# Designing a minibinder for a Moumouvirus ankyrin repeat protein

A phenylalanine is the lone aromatic residue in this binding site, set among the leucines, isoleucines and valines of a mostly helical surface. The target is an ankyrin repeat-containing protein from Moumouvirus, possibly just one domain of it, and the binder is a 78-residue miniprotein facing it with two helices. All structures and effects on binding here are a prediction model's presumably reasonable guesses, not measurements.

Target sequence: MINEYEFKKYLVDAIRIDNINSAIELIKKHKYYNVALDTSIKENYIMLVKYLIINKYCSIDDAIIISLENLQMEIFSYLKKFVTDLKPLLNVVILNNNADSIIQIMEKIQDPYNFFY

Starting binder: MRRRRFSASEVAAIIRVLLRILRRARREYRRVLAELERGDSEELRERAEDLREMIEFVRDLLREFLKENGLEGLFRRV

Here is the predicted structure of the unmutated complex.
Amino acid sequence: MINEYEFKKYLVDAIRIDNINSAIELIKKHKYYNVALDTSIKENYIMLVKYLIINKYCSIDDAIIISLENLQMEIFSYLKKFVTDLKPLLNVVILNNNADSIIQIMEKIQDPYNFFY
Amino acid sequence: MRRRRFSASEVAAIIRVLLRILRRARREYRRVLAELERGDSEELRERAEDLREMIEFVRDLLREFLKENGLEGLFRRV
Repeated sequence: MINEYEFKKYLVDAIRIDNINSAIELIKKHKYYNVALDTSIKENYIMLVKYLIINKYCSIDDAIIISLENLQMEIFSYLKKFVTDLKPLLNVVILNNNADSIIQIMEKIQDPYNFFY
Repeated sequence: MRRRRFSASEVAAIIRVLLRILRRARREYRRVLAELERGDSEELRERAEDLREMIEFVRDLLREFLKENGLEGLFRRV
């Protein structure tokens, strides 16, 4: 069993040579689904994103937020079709974000001009 | 599913992340529009339209969130 770092390295290698079968075999063997989703979106590899979503290994809400954070427009456009409720997306933003930064954000709220810039 | 109330820190974090996404998407949109001024292409037009859709989606998400938390006055600056 390889760790998540080694898995990501091998998965990136498979993606960059466009070997979807090798990528899927890595995912089936090691089952690091969330690492696979994040990696696939960052590498803009929509075929693997579809695999993970269709097989229900990963949530659509997670994939949407990761695609927005990485400006992956094609992947976002595909995923947008499945959105029925915006509220669960906010929970993902919290989970994917460092909530411990509250002091910095509260300082910006006290100055609304800086908050938007 | 039960509605989740967000703490003050979570509210701030959500706003910060959504504004960061908007800032990055708008910067890219302006870059694409500047490239279109130098030379029109279907690829650039499609990229610009995709960015417009992404920006509107994130703005809608932020608007709904601010409205639900009594902060809609902040949205007029977005």

Each candidate is made from the best design so far, the current lead, and compared with it. Swaps are always in the binder.

## The nonpolar face of the two helices

The F57I candidate is weighed against the current lead, and its predicted binding is worse. On helix 2, the binder's Phe57 lies against the target's Ile64, Leu68, Phe76, Val83, Leu86 and Leu89. Isoleucine keeps only Phe76, and the binder shifts position. The smaller side chain probably cannot fill this broad hydrophobic pocket.

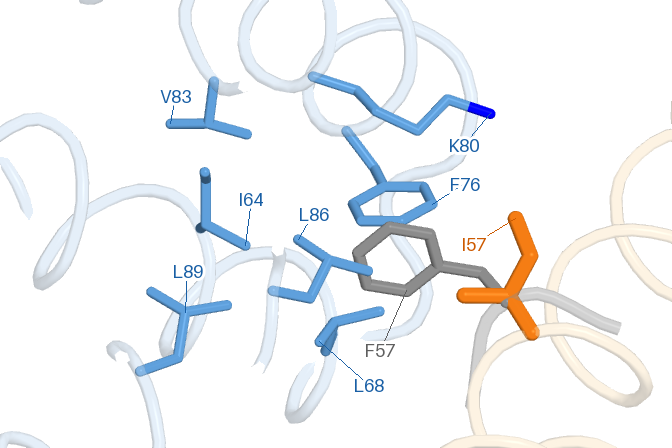
F57I among the target's Ile64, Leu68, Phe76, Val83, Leu86 and Leu89, with the old side chain gray, the new one orange and target residues blue. Here and below, any dashes link polar atoms that lie close in one sampled model; only those that persist from model to model count as bonds in the text.

If we introduce I14F, we see much looser predicted binding. Ile14, on helix 1, rests on the target's Leu90 and Ile94. Phenylalanine keeps both and adds Val93, but the binder's Leu61 loses the target's Leu89. The ring may be too bulky for the helices to settle together.

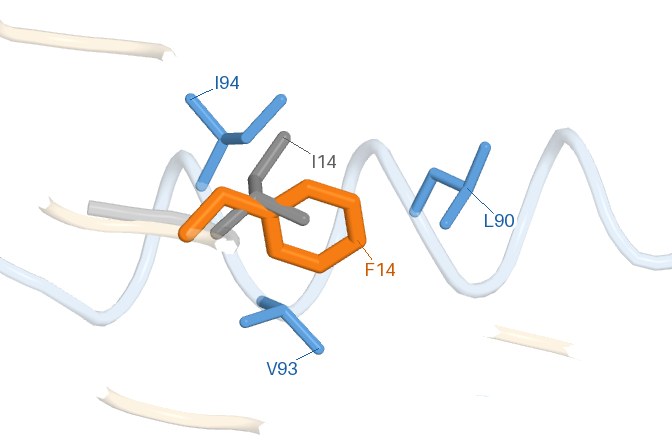
I14F beside the target's Leu90, Val93 and Ile94.

## The rim and the N-terminal loop

With R47Q, the binder is predicted to outperform the current lead. Arginine and glutamine at this helix 2 position both lie against the target's Met73, so the contacts do not explain the gain. A shorter, neutral side chain may suit that nonpolar neighbor better. R47Q is carried forward.

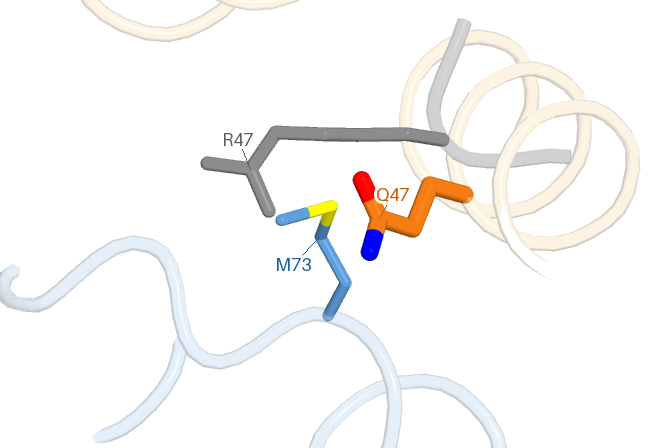
R47Q beside the target's Met73.

Note on F6Y: computed binding stays put. Phe6, in the binder's N-terminal loop, covers the target's Leu90 and Ile94. Tyrosine keeps Ile94 and trades Leu90 for a hydrogen bond to Asn91, apparently an even exchange. The lead is unchanged.

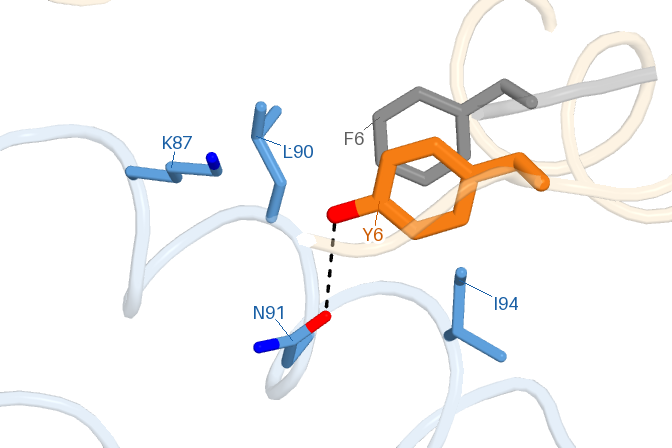
F6Y with the target's Lys87, Leu90, Asn91 and Ile94.

R3K is a probable wash in the model. In the same loop, Arg3 only grazes the target's Lys87, and lysine, also positive, finds no lasting partner. New contacts from the binder's Ala12 to the target's Met106, and from Leu19 to Phe115 and Phe116, bring no net benefit.

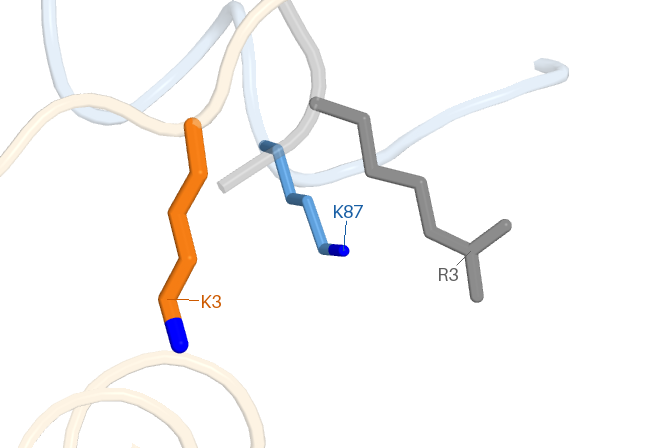
R3K near the target's Lys87.

For the candidate combining A13G and E28D, predicted binding strength shrinks. On helix 1, Ala13 has no stable contact, and glycine just brushes the target's Ile102. Glu28 skims the target's Leu71 and Met73, aspartate only Leu71, and the binder's Phe6 comes off Leu90. Both new residues favor helices less, which may matter, but their effects cannot be separated.

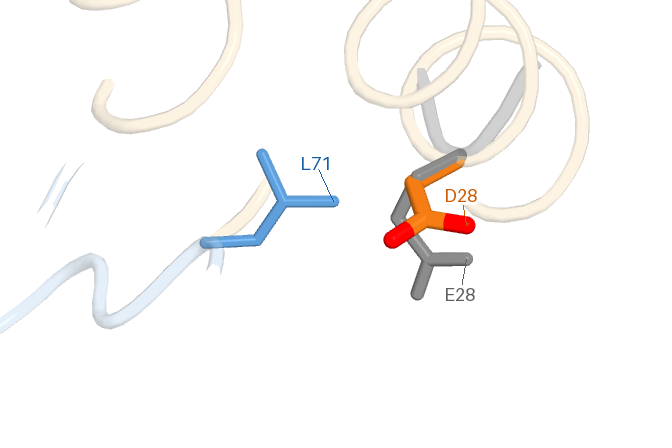
E28D near the target's Leu71, with the old binder laid onto the new pose.

E64D is compared with the current lead, and its predicted binding is equivalent. Glutamate and aspartate at this helix 2 position both make only glancing contact with the target's Leu86. The charge is kept, and the shorter reach seems to cost little.

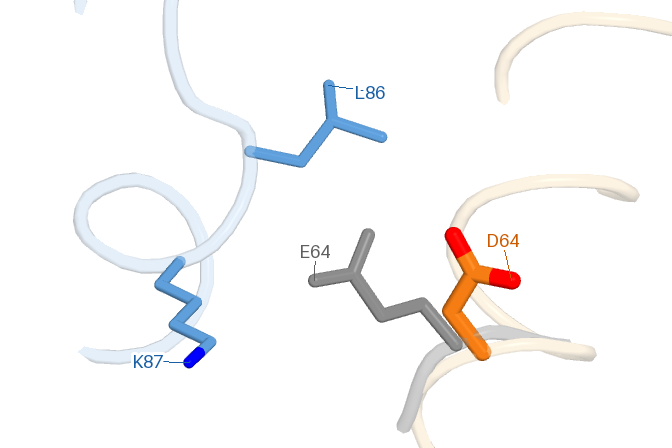
E64D near the target's Leu86 and Lys87.

If we introduce F6Q, the model shows tighter binding. The ring that covered the target's Leu90 and Ile94 gives way to a polar side chain that hardly reaches Ile94. The binder's Ile14 now meets Asn97, Leu18 meets Val93, and Glu64 meets Leu90. Meanwhile Glu10 leaves Ile94, Val17 leaves Val93, and Glu68 loses its salt bridge to the target's Lys87. Removing the ring may let the helices seat better. This candidate becomes the current lead.

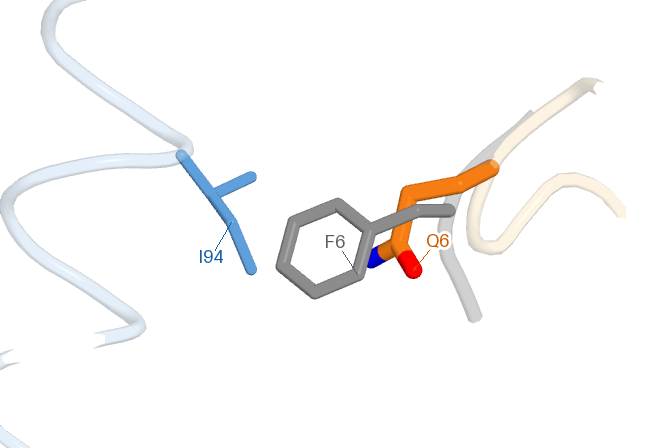
F6Q near the target's Ile94, with the old binder laid onto the new pose.

## Along helix 1 and across to helix 2

With I14L, the binder underperforms the current lead by a wide predicted margin. Ile14 now touches the target's Val93, Ile94 and Asn97, and leucine drops Asn97. That seems little for so large a penalty. Since phenylalanine also fares badly, isoleucine's particular branched shape probably matters.

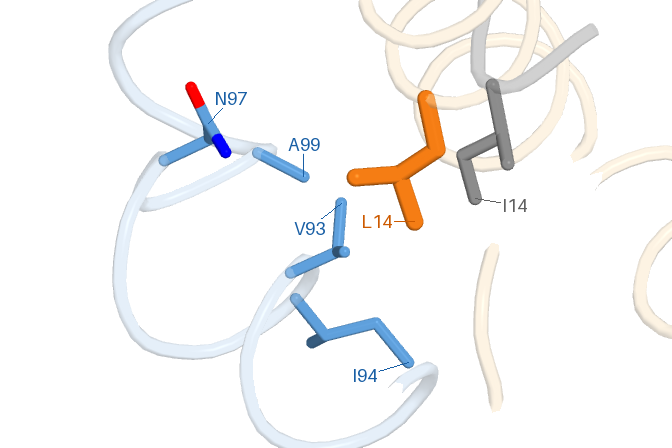
I14L with the target's Val93, Ile94, Asn97 and Ala99.

Note on S9Q: expected binding holds level, and the lead stays. Neither serine nor glutamine at this helix 1 position keeps hold of the target. The binder's Glu68 gains contact with the target's Lys87, while Leu18 loses Val93.

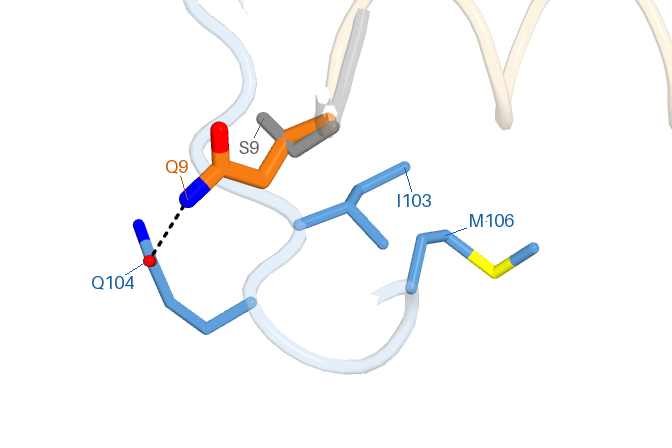
S9Q with the target's Ile103, Gln104 and Met106, the old binder laid onto the new pose.

L18Y on this target is a probable large impairment, according to the model. Leu18 rests on the target's Val93, whereas tyrosine meets Ile94 and hydrogen-bonds to Asn91. The binder moves, picking up the target's Phe115, Phe116 and Tyr117, while its Ile14, Gln47 and Glu64 lose Asn97, Met73 and Leu90, respectively. The larger ring probably does not fit the original arrangement.

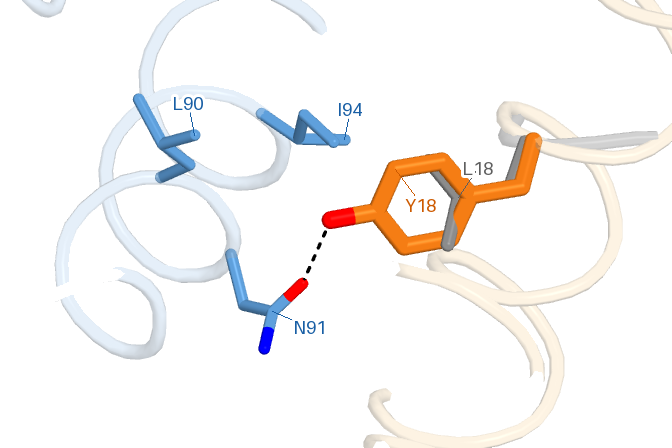
L18Y with the target's Leu90, Asn91 and Ile94, the old binder laid onto the new pose.

For M54E, computed binding strength falls sharply. Met54, on helix 2, nestles among the target's Leu68, Leu71, Met73 and Phe76. With glutamate, the model cannot place the binder reliably. Burying a negative charge among nonpolar groups is costly, which is the likely cause.

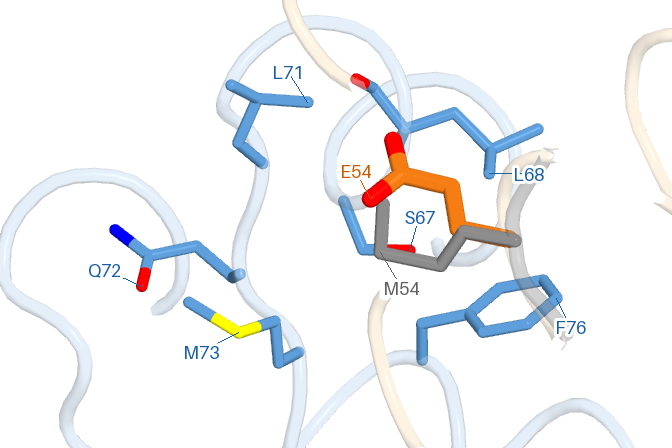
M54E among the target's Leu68, Leu71, Met73 and Phe76, with the variant laid onto the earlier design's pose.

A25V is set against the current lead, and its predicted binding is about equal. Ala25, on helix 1, just reaches the target's Leu71, and valine sits more fully against it. Extra nonpolar contact at this edge seems to earn little, and the swap is not kept.

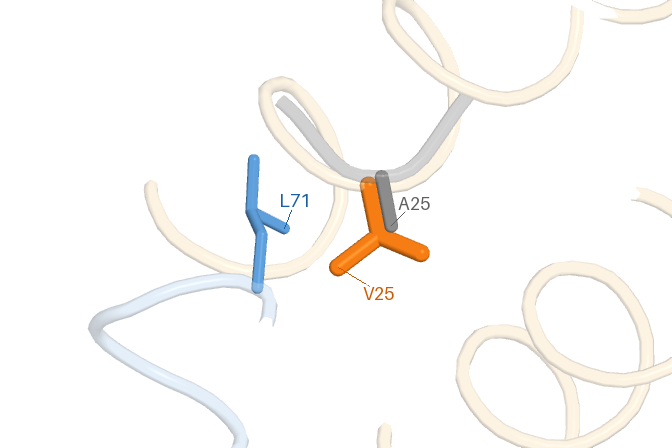
A25V beside the target's Leu71.

If we introduce A13L and I21M together, we see tighter modelled binding. Position 13 skims the target's Asn97 before and after, and position 21 stays on Leu68. The binder's Glu28 gains the target's Leu71 and Glu68 gains Lys87, while Ile14 loses Asn97. Flexible methionine may fit Leu68 better, but this candidate alone cannot divide the credit. Both swaps join the lead.

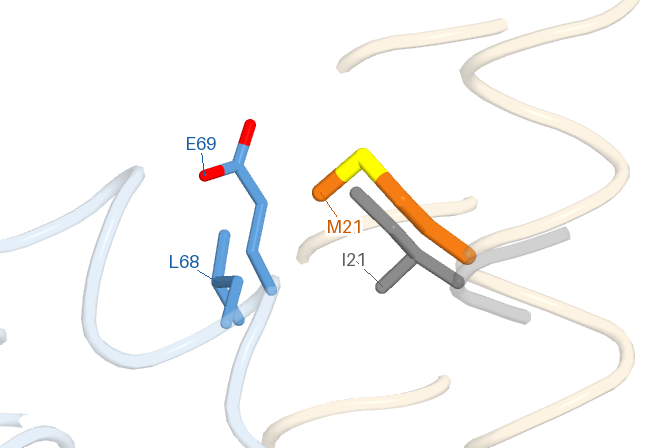
I21M beside the target's Leu68 and Glu69.

## The loop and the adjoining helix

With Q6F, the binder is predicted to underperform the current lead. Where glutamine only brushes the target's Ile94, the restored ring covers Leu90 and Ile94. The binder's Val17 regains Val93, but Ile14 and Leu18 lose it, and Glu28 leaves Leu71. Again, the ring's own contacts seem to come at the expense of helix 1.

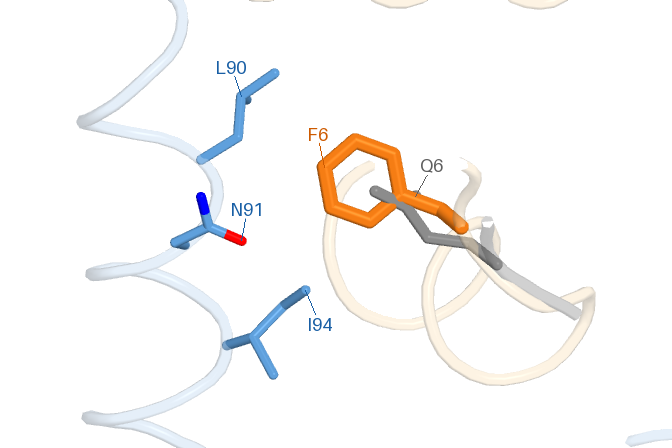
Q6F with the target's Leu90, Asn91 and Ile94, the old binder laid onto the new pose.

Note on M21I: predicted binding goes down steeply. Isoleucine keeps methionine's contact with the target's Leu68 and adds Glu69, but the binder is displaced. Its Val17 takes Val93 from Leu18, and Glu64 loses Leu90. Because Leu13 is still present, this shows that the current lead depends on Met21, perhaps for its unbranched, adaptable shape.

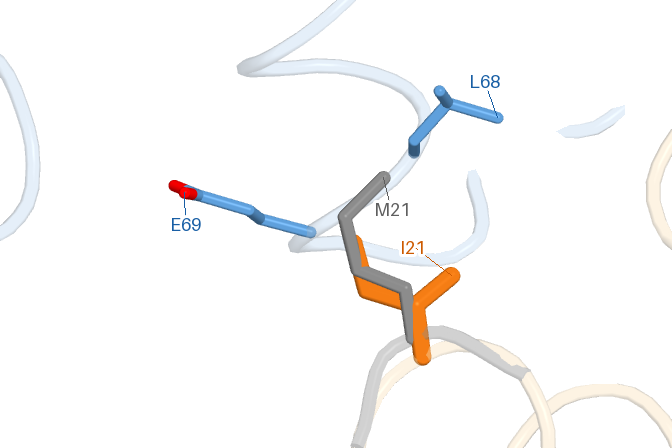
M21I beside the target's Leu68 and Glu69, with the old binder laid onto the new pose.

S9Q, now on the current lead, is a probable wash in the prediction. Neither side chain engages the target, and the binder's Glu68 lets go of the target's Lys87 at no evident cost.

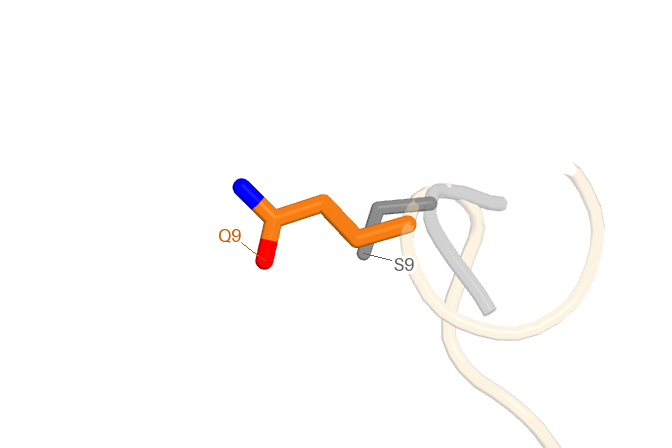
S9Q, with no target residue close enough to be drawn.

For M1S together with S9Q, expected binding strength persists. Neither the loop's first residue nor position 9 has a lasting target contact, before or after. The binder's Glu68 again loses Lys87, and the lead is unchanged.

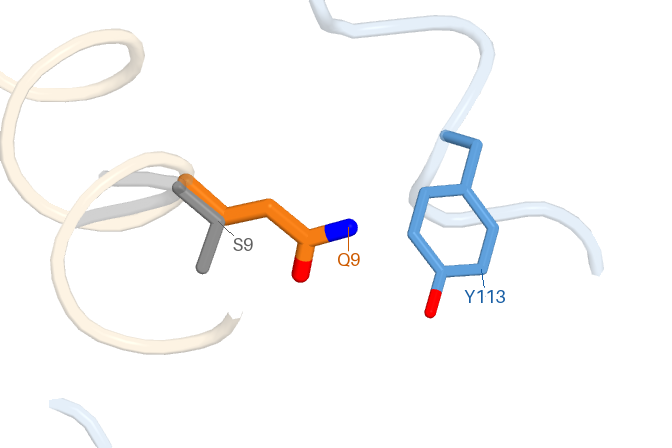
S9Q with the target's Tyr113, the old binder laid onto the new pose.

## The whole interface

The best design overall carries F6Q, A13L, I21M and R47Q. Its predicted binding is far better than the starting binder's, and its interface is modelled with confidence.

Final binder: MRRRRQSASEVALIIRVLLRMLRRARREYRRVLAELERGDSEELREQAEDLREMIEFVRDLLREFLKENGLEGLFRRV

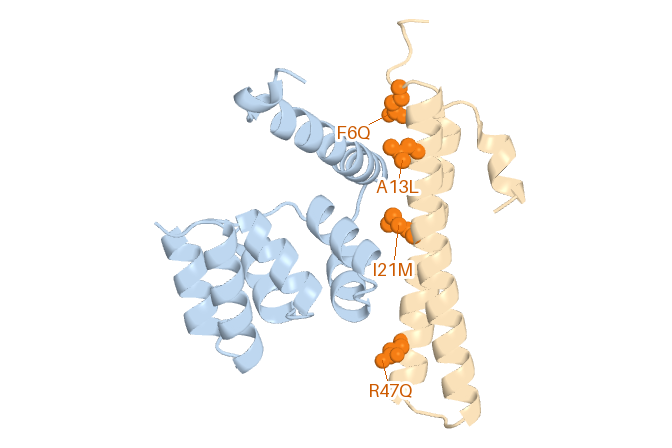
The final complex, with the target pale blue, the binder pale orange and side chains that differ from the start as orange spheres.

The predictions favor a closely fitted nonpolar core. On the binder's helix 2, that means a large aromatic at 57 for the pocket between the target's Ile64, Phe76 and Leu89, and uncharged methionine at 54 against Leu68, Leu71, Met73 and Phe76. The binder's Val58, Leu61 and Phe65 extend this face over the target's Leu68, Leu86, Leu89 and Leu90, though no candidate tests them.

On helix 1, the predictions favor isoleucine at 14 and leucine at 18 around the target's Val93, and methionine at 21 on Leu68. The binder's Arg24, also untested, hydrogen-bonds to the backbone of the target's Glu69. At the edges, neutral glutamine is preferred at 6 and 47, while positions 1, 3, 9, 25 and 64 tolerate the swaps tried.

The changes to avoid, by these predictions, are a smaller side chain at 57, a negative charge at 54, aromatic rings at 6, 14 or 18, and even the modest reshaping of leucine at 14 or isoleucine at 21. An added contact is no gain in itself, especially when it unseats the helices.